# Nanobody design against a Betaproteobacteria RNA-binding protein

The target is an RNA-binding protein from a Betaproteobacteria bacterium.

Target sequence: MIKLDLAHLSREDLENAVMERCSQFGSVSQVVIVQDSANYTFALAAVEMSTAAEKMAVLRNLGDSLVDDTVVIRIEQQ

Starting nanobody, numbered sequentially rather than by an antibody scheme: EVQLVESGGGLVQPGGSLRLSCVGSGRIIFALGSGWYRQAPGQEPEFLARISLFDRTKYADSVKGRFTISRDLAKSTVYLQMDYLKPEDTAVYYCNARYSIGSPEAWGQGTQVTVSS

Predicted structure:
Amino acid sequence: MIKLDLAHLSREDLENAVMERCSQFGSVSQVVIVQDSANYTFALAAVEMSTAAEKMAVLRNLGDSLVDDTVVIRIEQQ
Amino acid sequence: EVQLVESGGGLVQPGGSLRLSCVGSGRIIFALGSGWYRQAPGQEPEFLARISLFDRTKYADSVKGRFTISRDLAKSTVYLQMDYLKPEDTAVYYCNARYSIGSPEAWGQGTQVTVSS
């Protein structure tokens, strides 16, 4: 889980912030913000790491769940 | 709320090809994963193919090598390319997609594929 200013940060800013947090665990291949709420209380970020070990480290430290073998991180309003 | 609509079904001869499309409508939302299933009358639903947000794919053994799942993220569209079709492929084809965690996946209404001479 990550807390960010969902009300003021752009999609690109959110992607970059998630990428920075995940980079502690290895090389980040891609981040996609998956928004499923109109009220800005939370967002979901899908993250791809370069290796399975890095992916599992992100899941363990920041992750909310695995969906189709993809790490998903919940972003809550700061 | 997301609505899924399948298209591209129809009548085709054995050995032919069809390309199915599954289009999401409503708010623009990236699906975390999408898949294709089929059901013939009197049979249980059969998983065919799945694609993740990052294009990782999985196929049922019965269609591997003949069917290809793909997507166009910008268009909210998932495709199923079906080659070398056989009469046994006759069924209603359904797409589904996951747009949230903890909620049921969204399903389309289905499109008929008939493989016959």

All structures and binding changes described here are computational predictions, not experimental observations.

## CDR1 and the target's valines

Benchmarked against the starting design, which is the first template, the F30D+I101G variant ranks lower for predicted binding. In the template, binder Phe30 (CDR1) rests against target Val32 and Val34, and binder Ile101 (CDR3) against target Leu44, Val67 and Val72. The variant has no reliable pose. Losing hydrophobic surface is a plausible cause, but the substitutions cannot be judged separately.

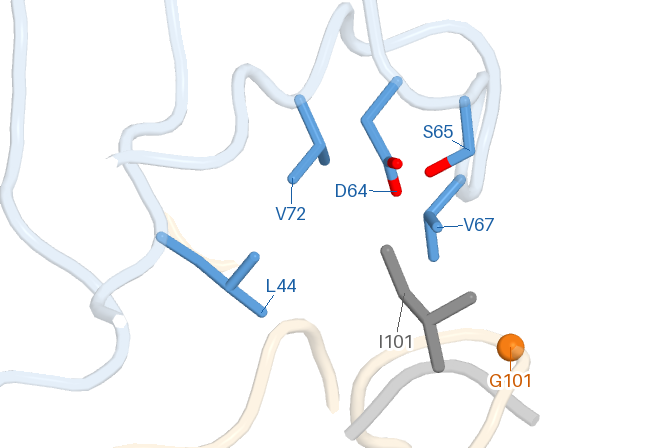
I101G near target Leu44, Val67 and Val72, with the old side chain in gray, the new in orange and target residues in blue. These views use one predicted model apiece and draw its polar contacts as dashes; only those that persist from model to model count as bonds in the text.

The F30Y+L32G variant is scored against the template, and its predicted binding is judged far worse. Binder Leu32 (CDR1) normally lies against target Val34, Val67 and Val72, and the variant cannot be placed with confidence. Removing that side chain seems more disruptive than adding a hydroxyl to binder Phe30, though neither change is isolated.

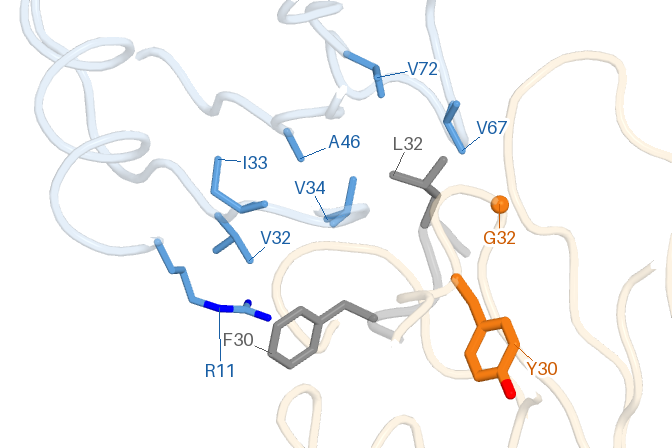
F30Y+L32G near target Val32, Val34, Val67 and Val72.

When G33S is introduced into the template, predicted binding declines. Binder Gly33 (CDR1) only grazes target Asp68, and the serine variant yields no dependable pose, so the contacts offer no explanation.

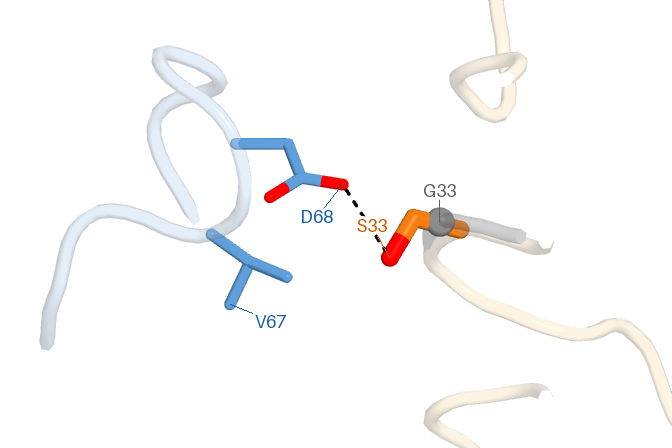
G33S near target Val67 and Asp68.

The F30S variant is expected to keep roughly the affinity of the template, which stays unchanged. Serine only brushes target Val32 and Val34, which the phenylalanine ring covered. Binder position 30 apparently does not need an aromatic side chain in this background.

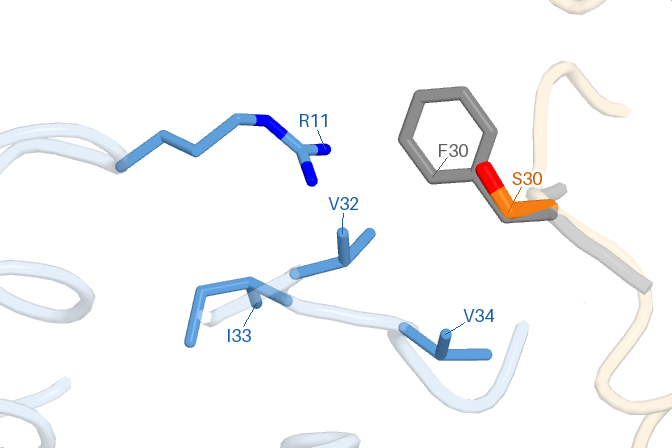
F30S near target Val32 and Val34.

## Around target Asp68

As a result of R50G, much predicted affinity is lost. Binder Arg50 (CDR2) lies against target Asp68 and forms a salt bridge with it, whereas the glycine variant has no trustworthy pose. The acidic target loop probably depends on this positive partner.

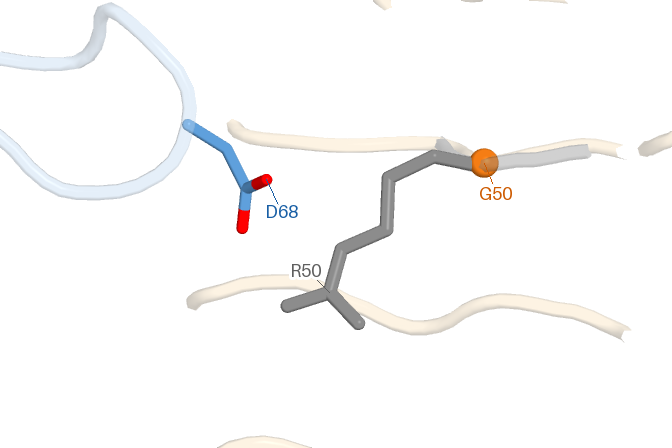
R50G near target Asp68, with the variant laid onto the earlier design's pose.

For the modelled complex, F30D+G33S is an affinity-reducing change. Binder Ser33 sits against target Asp68 and hydrogen-bonds to it, while binder Asp30 leaves target Val32 and retains only a faint contact with Val34. A charge beside valines may be costly, but G33S alone also lowers predicted binding in this template, so the aspartate cannot be singled out.

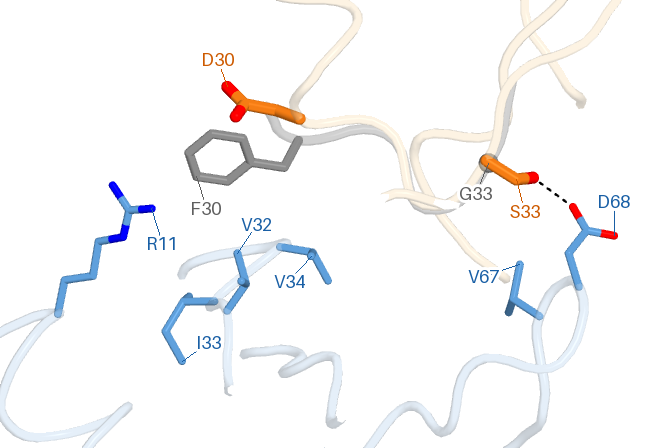
F30D+G33S near target Val32, Val34 and Asp68.

Compared with the template, the S52N variant ranks higher for predicted binding. Binder Ser52 (CDR2) makes only glancing contact with target Asp68 and Thr70. Asparagine reaches further, hydrogen-bonding to the Asp68 backbone and to Thr70. The gain may come from these bonds or simply from a slightly larger polar group fitting the space better. This variant becomes the template.

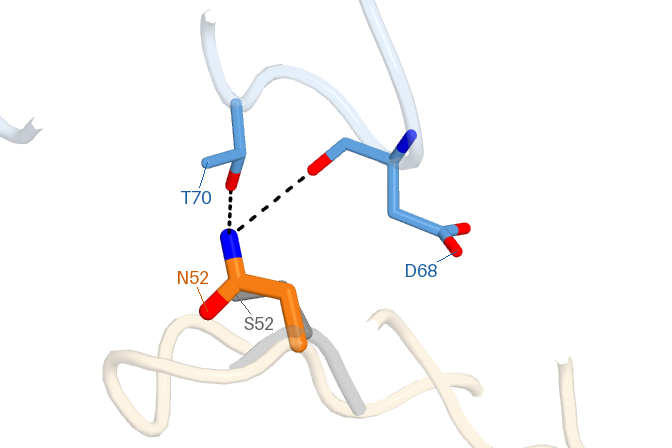
S52N near target Asp68 and Thr70.

The G33S variant is scored against this new template, and its predicted binding is judged far worse. The marginal contact of binder Gly33 with target Asp68 again gives way to an uncertain pose, leaving the loss unexplained.

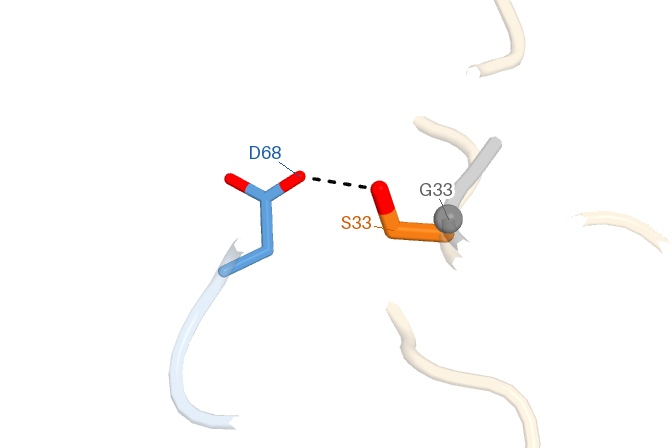
G33S near target Asp68.

When S34W+Y99F is introduced, predicted binding improves. Binder position 34 (CDR1) goes from no stable contact to skimming target Asp68, and binder position 99 (CDR3) trades a light touch on target Val34 for one on Val67. Elsewhere, binder Phe30 settles against target Val34 and Gln35, binder Leu53 meets target Thr70, and binder Ile101 leaves target Val72. The pair may work indirectly by adjusting the loops, and neither can be credited alone. Both are carried into the template.

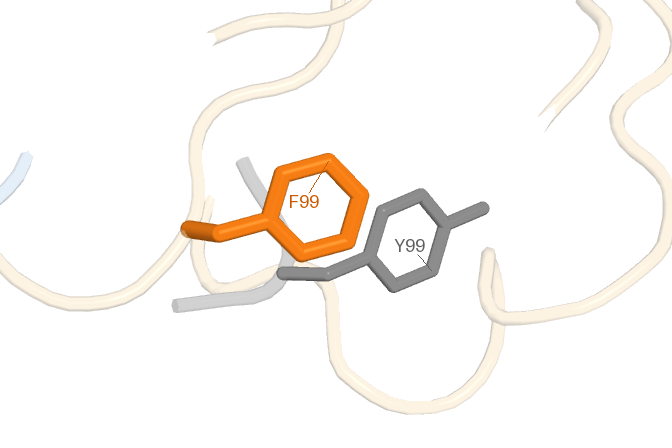
Y99F, with no target residue close enough to be drawn.

The G33S variant of this updated template is expected to gain affinity. Where glycine scarcely reaches target Asp68, binder Ser33 nestles against it and donates a hydrogen bond. A hydroxyl suits a carboxylate, but the earlier losses suggest that the benefit depends on its surroundings, which now include binder Trp34 and Phe99. Ser33 joins the template.

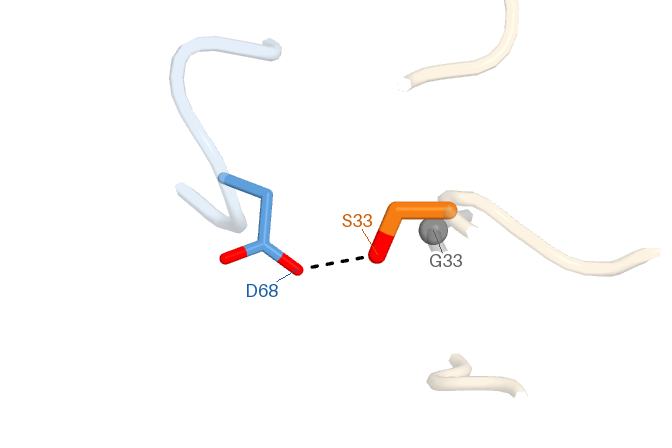
G33S near target Asp68 in the Trp34 and Phe99 background.

## CDR3 and the acidic side chains

As a result of R56Y+F99V, predicted affinity is lost. Binder Arg56 (CDR2) forms a salt bridge with target Glu48, which tyrosine replaces with a hydrogen bond. Binder Val99 gives up the slight contact that phenylalanine has with target Val67. Either the missing charge or the smaller CDR3 side chain could be responsible.

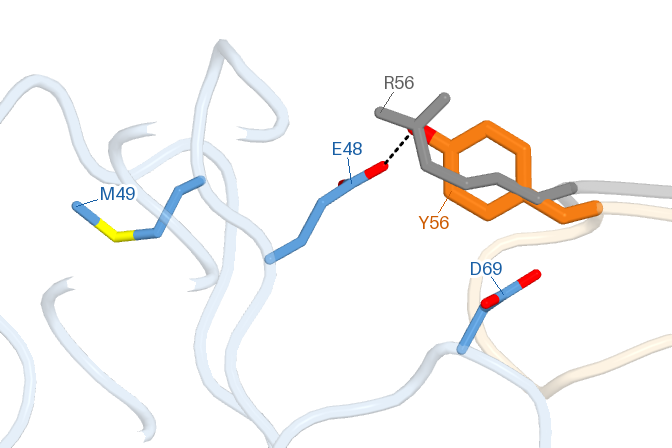
R56Y near target Glu48, Met49 and Asp69.

For the modelled complex, R98S is a strongly affinity-reducing change. Binder Arg98 (CDR3) lies along target Asp68 and forms a salt bridge with it, while serine merely grazes target Val67. The pose shifts: binder Phe54 picks up target Val32, but binder Phe30 loses target Gln35, binder Leu32 loses target Val34, and the hydrogen bond from binder Ser33 to Asp68 breaks. The arginine appears to help position the whole binder.

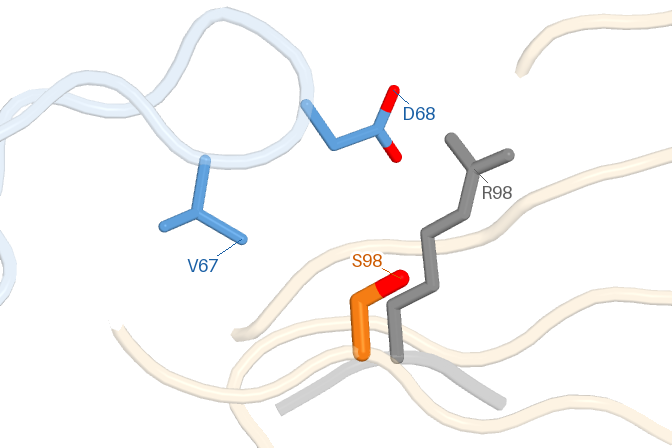
R98S near target Val67 and Asp68.

Benchmarked against the template, the R98Q variant ranks far lower for predicted binding. Glutamine is long and polar but uncharged, and it replaces the salt bridge with only weak contacts to target Val67 and Asp68. Binder Ile101 also loses target Val67. Together with the serine result, this suggests that polarity cannot stand in for positive charge at binder position 98.

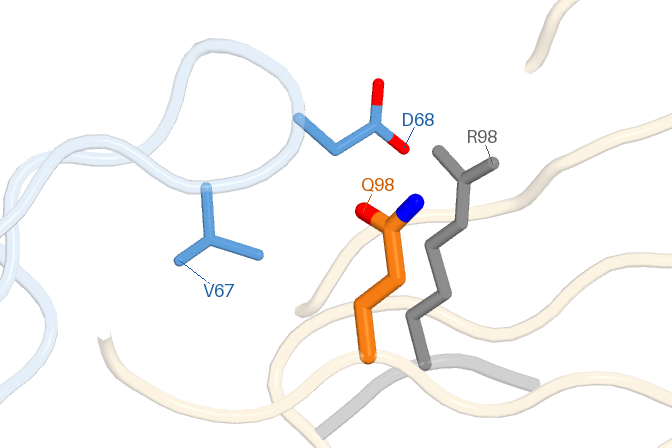
R98Q near target Val67 and Asp68.

## CDR2 and the neighbouring loops

The F54G variant is scored against the template, and its predicted binding is judged far worse. Binder Phe54 (CDR2) spreads across target Gln30, Ala46, Val47, Glu48 and Thr70, while glycine hardly reaches Gln30 and Glu48. As the pose moves, binder Asn52 exchanges its hydrogen bond to the target Asp68 backbone for one to Glu48. Binder Leu32 and Ile101 lose target Val34 and Val67, respectively. The broad ring probably anchors CDR2 on these strands.

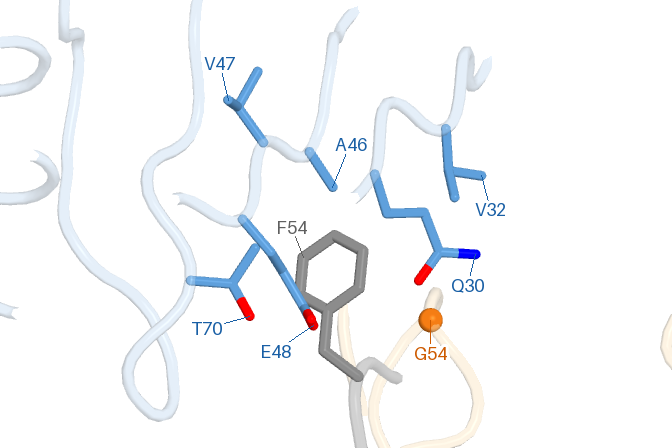
F54G near target Gln30, Ala46, Val47, Glu48 and Thr70.

When N52Y is introduced, predicted binding declines sharply. Binder Asn52 hydrogen-bonds to the target Asp68 backbone and Thr70, but no convincing pose emerges with tyrosine. The ring is probably too large for a site that accommodates small polar residues.

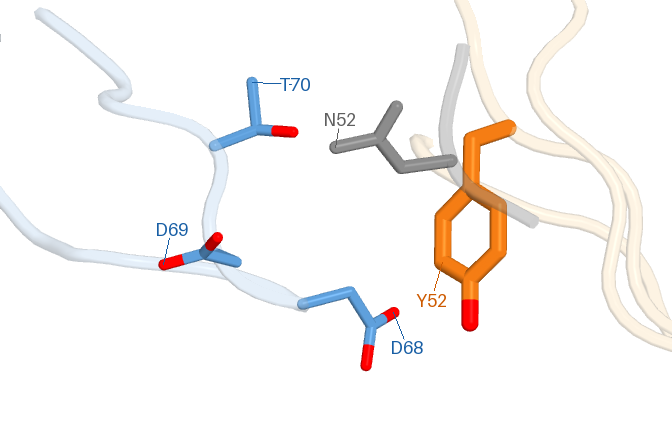
N52Y near target Asp68, Asp69 and Thr70.

The R50Q+R98K variant is expected to lose affinity. Binder Lys98 preserves the salt bridge to target Asp68, while binder Gln50 keeps the contact without the charge pairing. Binder Lys58 gains a salt bridge to target Asp69, and binder Asn52 loses its bond to the Asp68 backbone. Neutralizing position 50 is a likely cost, consistent with R50G, but lysine at 98 is not tested alone.

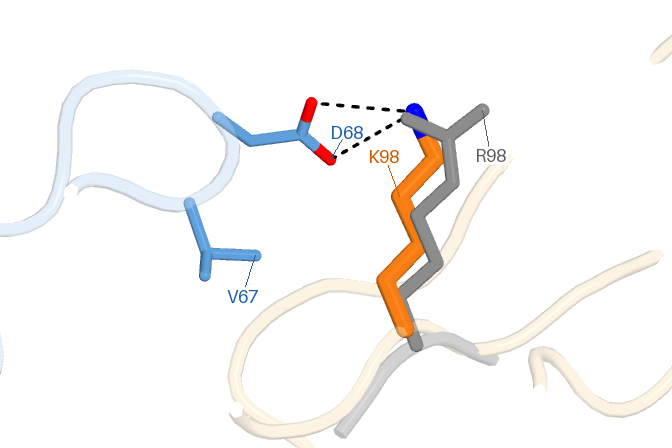
R98K near target Val67 and Asp68.

As a result of N52T, predicted affinity is neither appreciably gained nor lost, and the template keeps asparagine. Threonine makes only light contact with target Asp68 and Thr70, without the hydrogen bonds, and binder Arg50 lies less closely against Asp68. The contacts do not explain the tie, which suggests that the asparagine's hydrogen bonds are dispensable in this template.

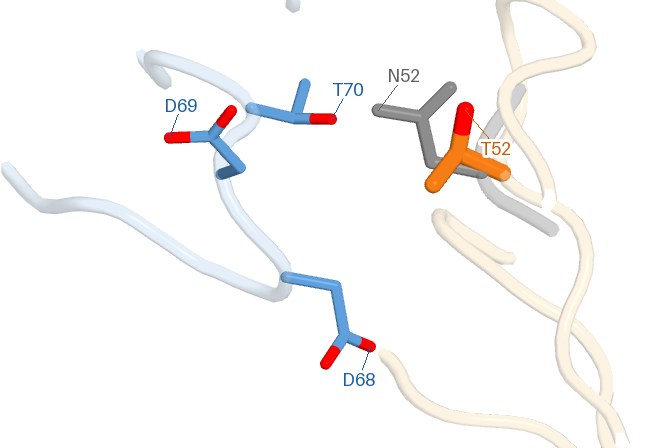
N52T near target Asp68, Asp69 and Thr70.

For the modelled complex, F30I+L53T is an affinity-reducing change. Binder Ile30 keeps target Val34 but loses Gln35. Binder Leu53 (CDR2) sits against target Val32 and Ala46, which the shorter, more polar threonine only skims. Binder Ile101 also loses target Val67. The earlier tolerance of F30S points toward L53T, but that result comes from a different template, so the attribution is tentative.

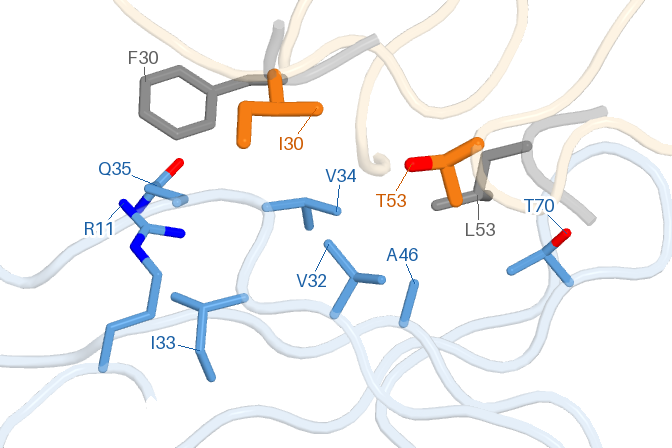
F30I+L53T near target Val32, Val34, Gln35 and Ala46.

## The resulting interface

The best design carries G33S+S34W+S52N+Y99F. Its predicted binding is far better than that of the start, and its interface is modelled with confidence.

Final sequence: EVQLVESGGGLVQPGGSLRLSCVGSGRIIFALSWGWYRQAPGQEPEFLARINLFDRTKYADSVKGRFTISRDLAKSTVYLQMDYLKPEDTAVYYCNARFSIGSPEAWGQGTQVTVSS

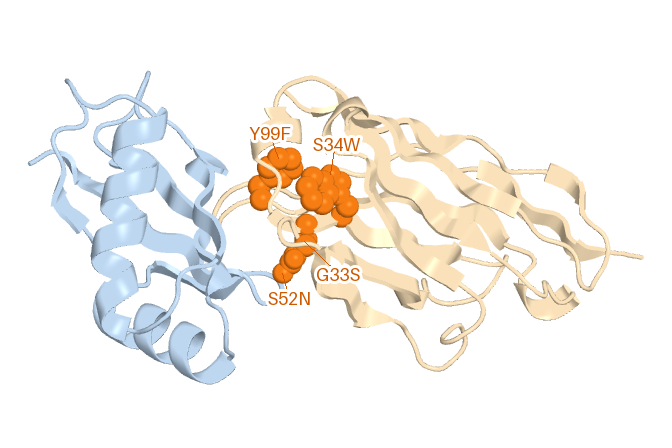
The whole final complex, with the target pale blue, the binder pale orange and side chains that differ from the start as orange spheres.

The predictions favor a binder that surrounds target Asp68 with positive charge from Arg50 and Arg98. Binder Ser33 adds a hydrogen bond there, but helps only in the background containing Trp34 and Phe99, so those residues are best kept together. Binder position 52 suits a compact polar side chain such as asparagine or threonine.

On the target's strands, the predictions favor a broad hydrophobic side chain at binder position 54, covering target Ala46 and its neighbours. With less certainty, because the evidence comes from paired substitutions, they favor binder Leu32, Leu53 and Ile101 against the target's valines and binder Arg56 opposite target Glu48. Binder position 30 appears more tolerant, although both aspartate-containing variants fare worse.

The changes to avoid in the binder are removing the charge at 50 or 98, placing a bulky ring at 52, and cutting the hydrophobic side chains back to glycine, most clearly at 54.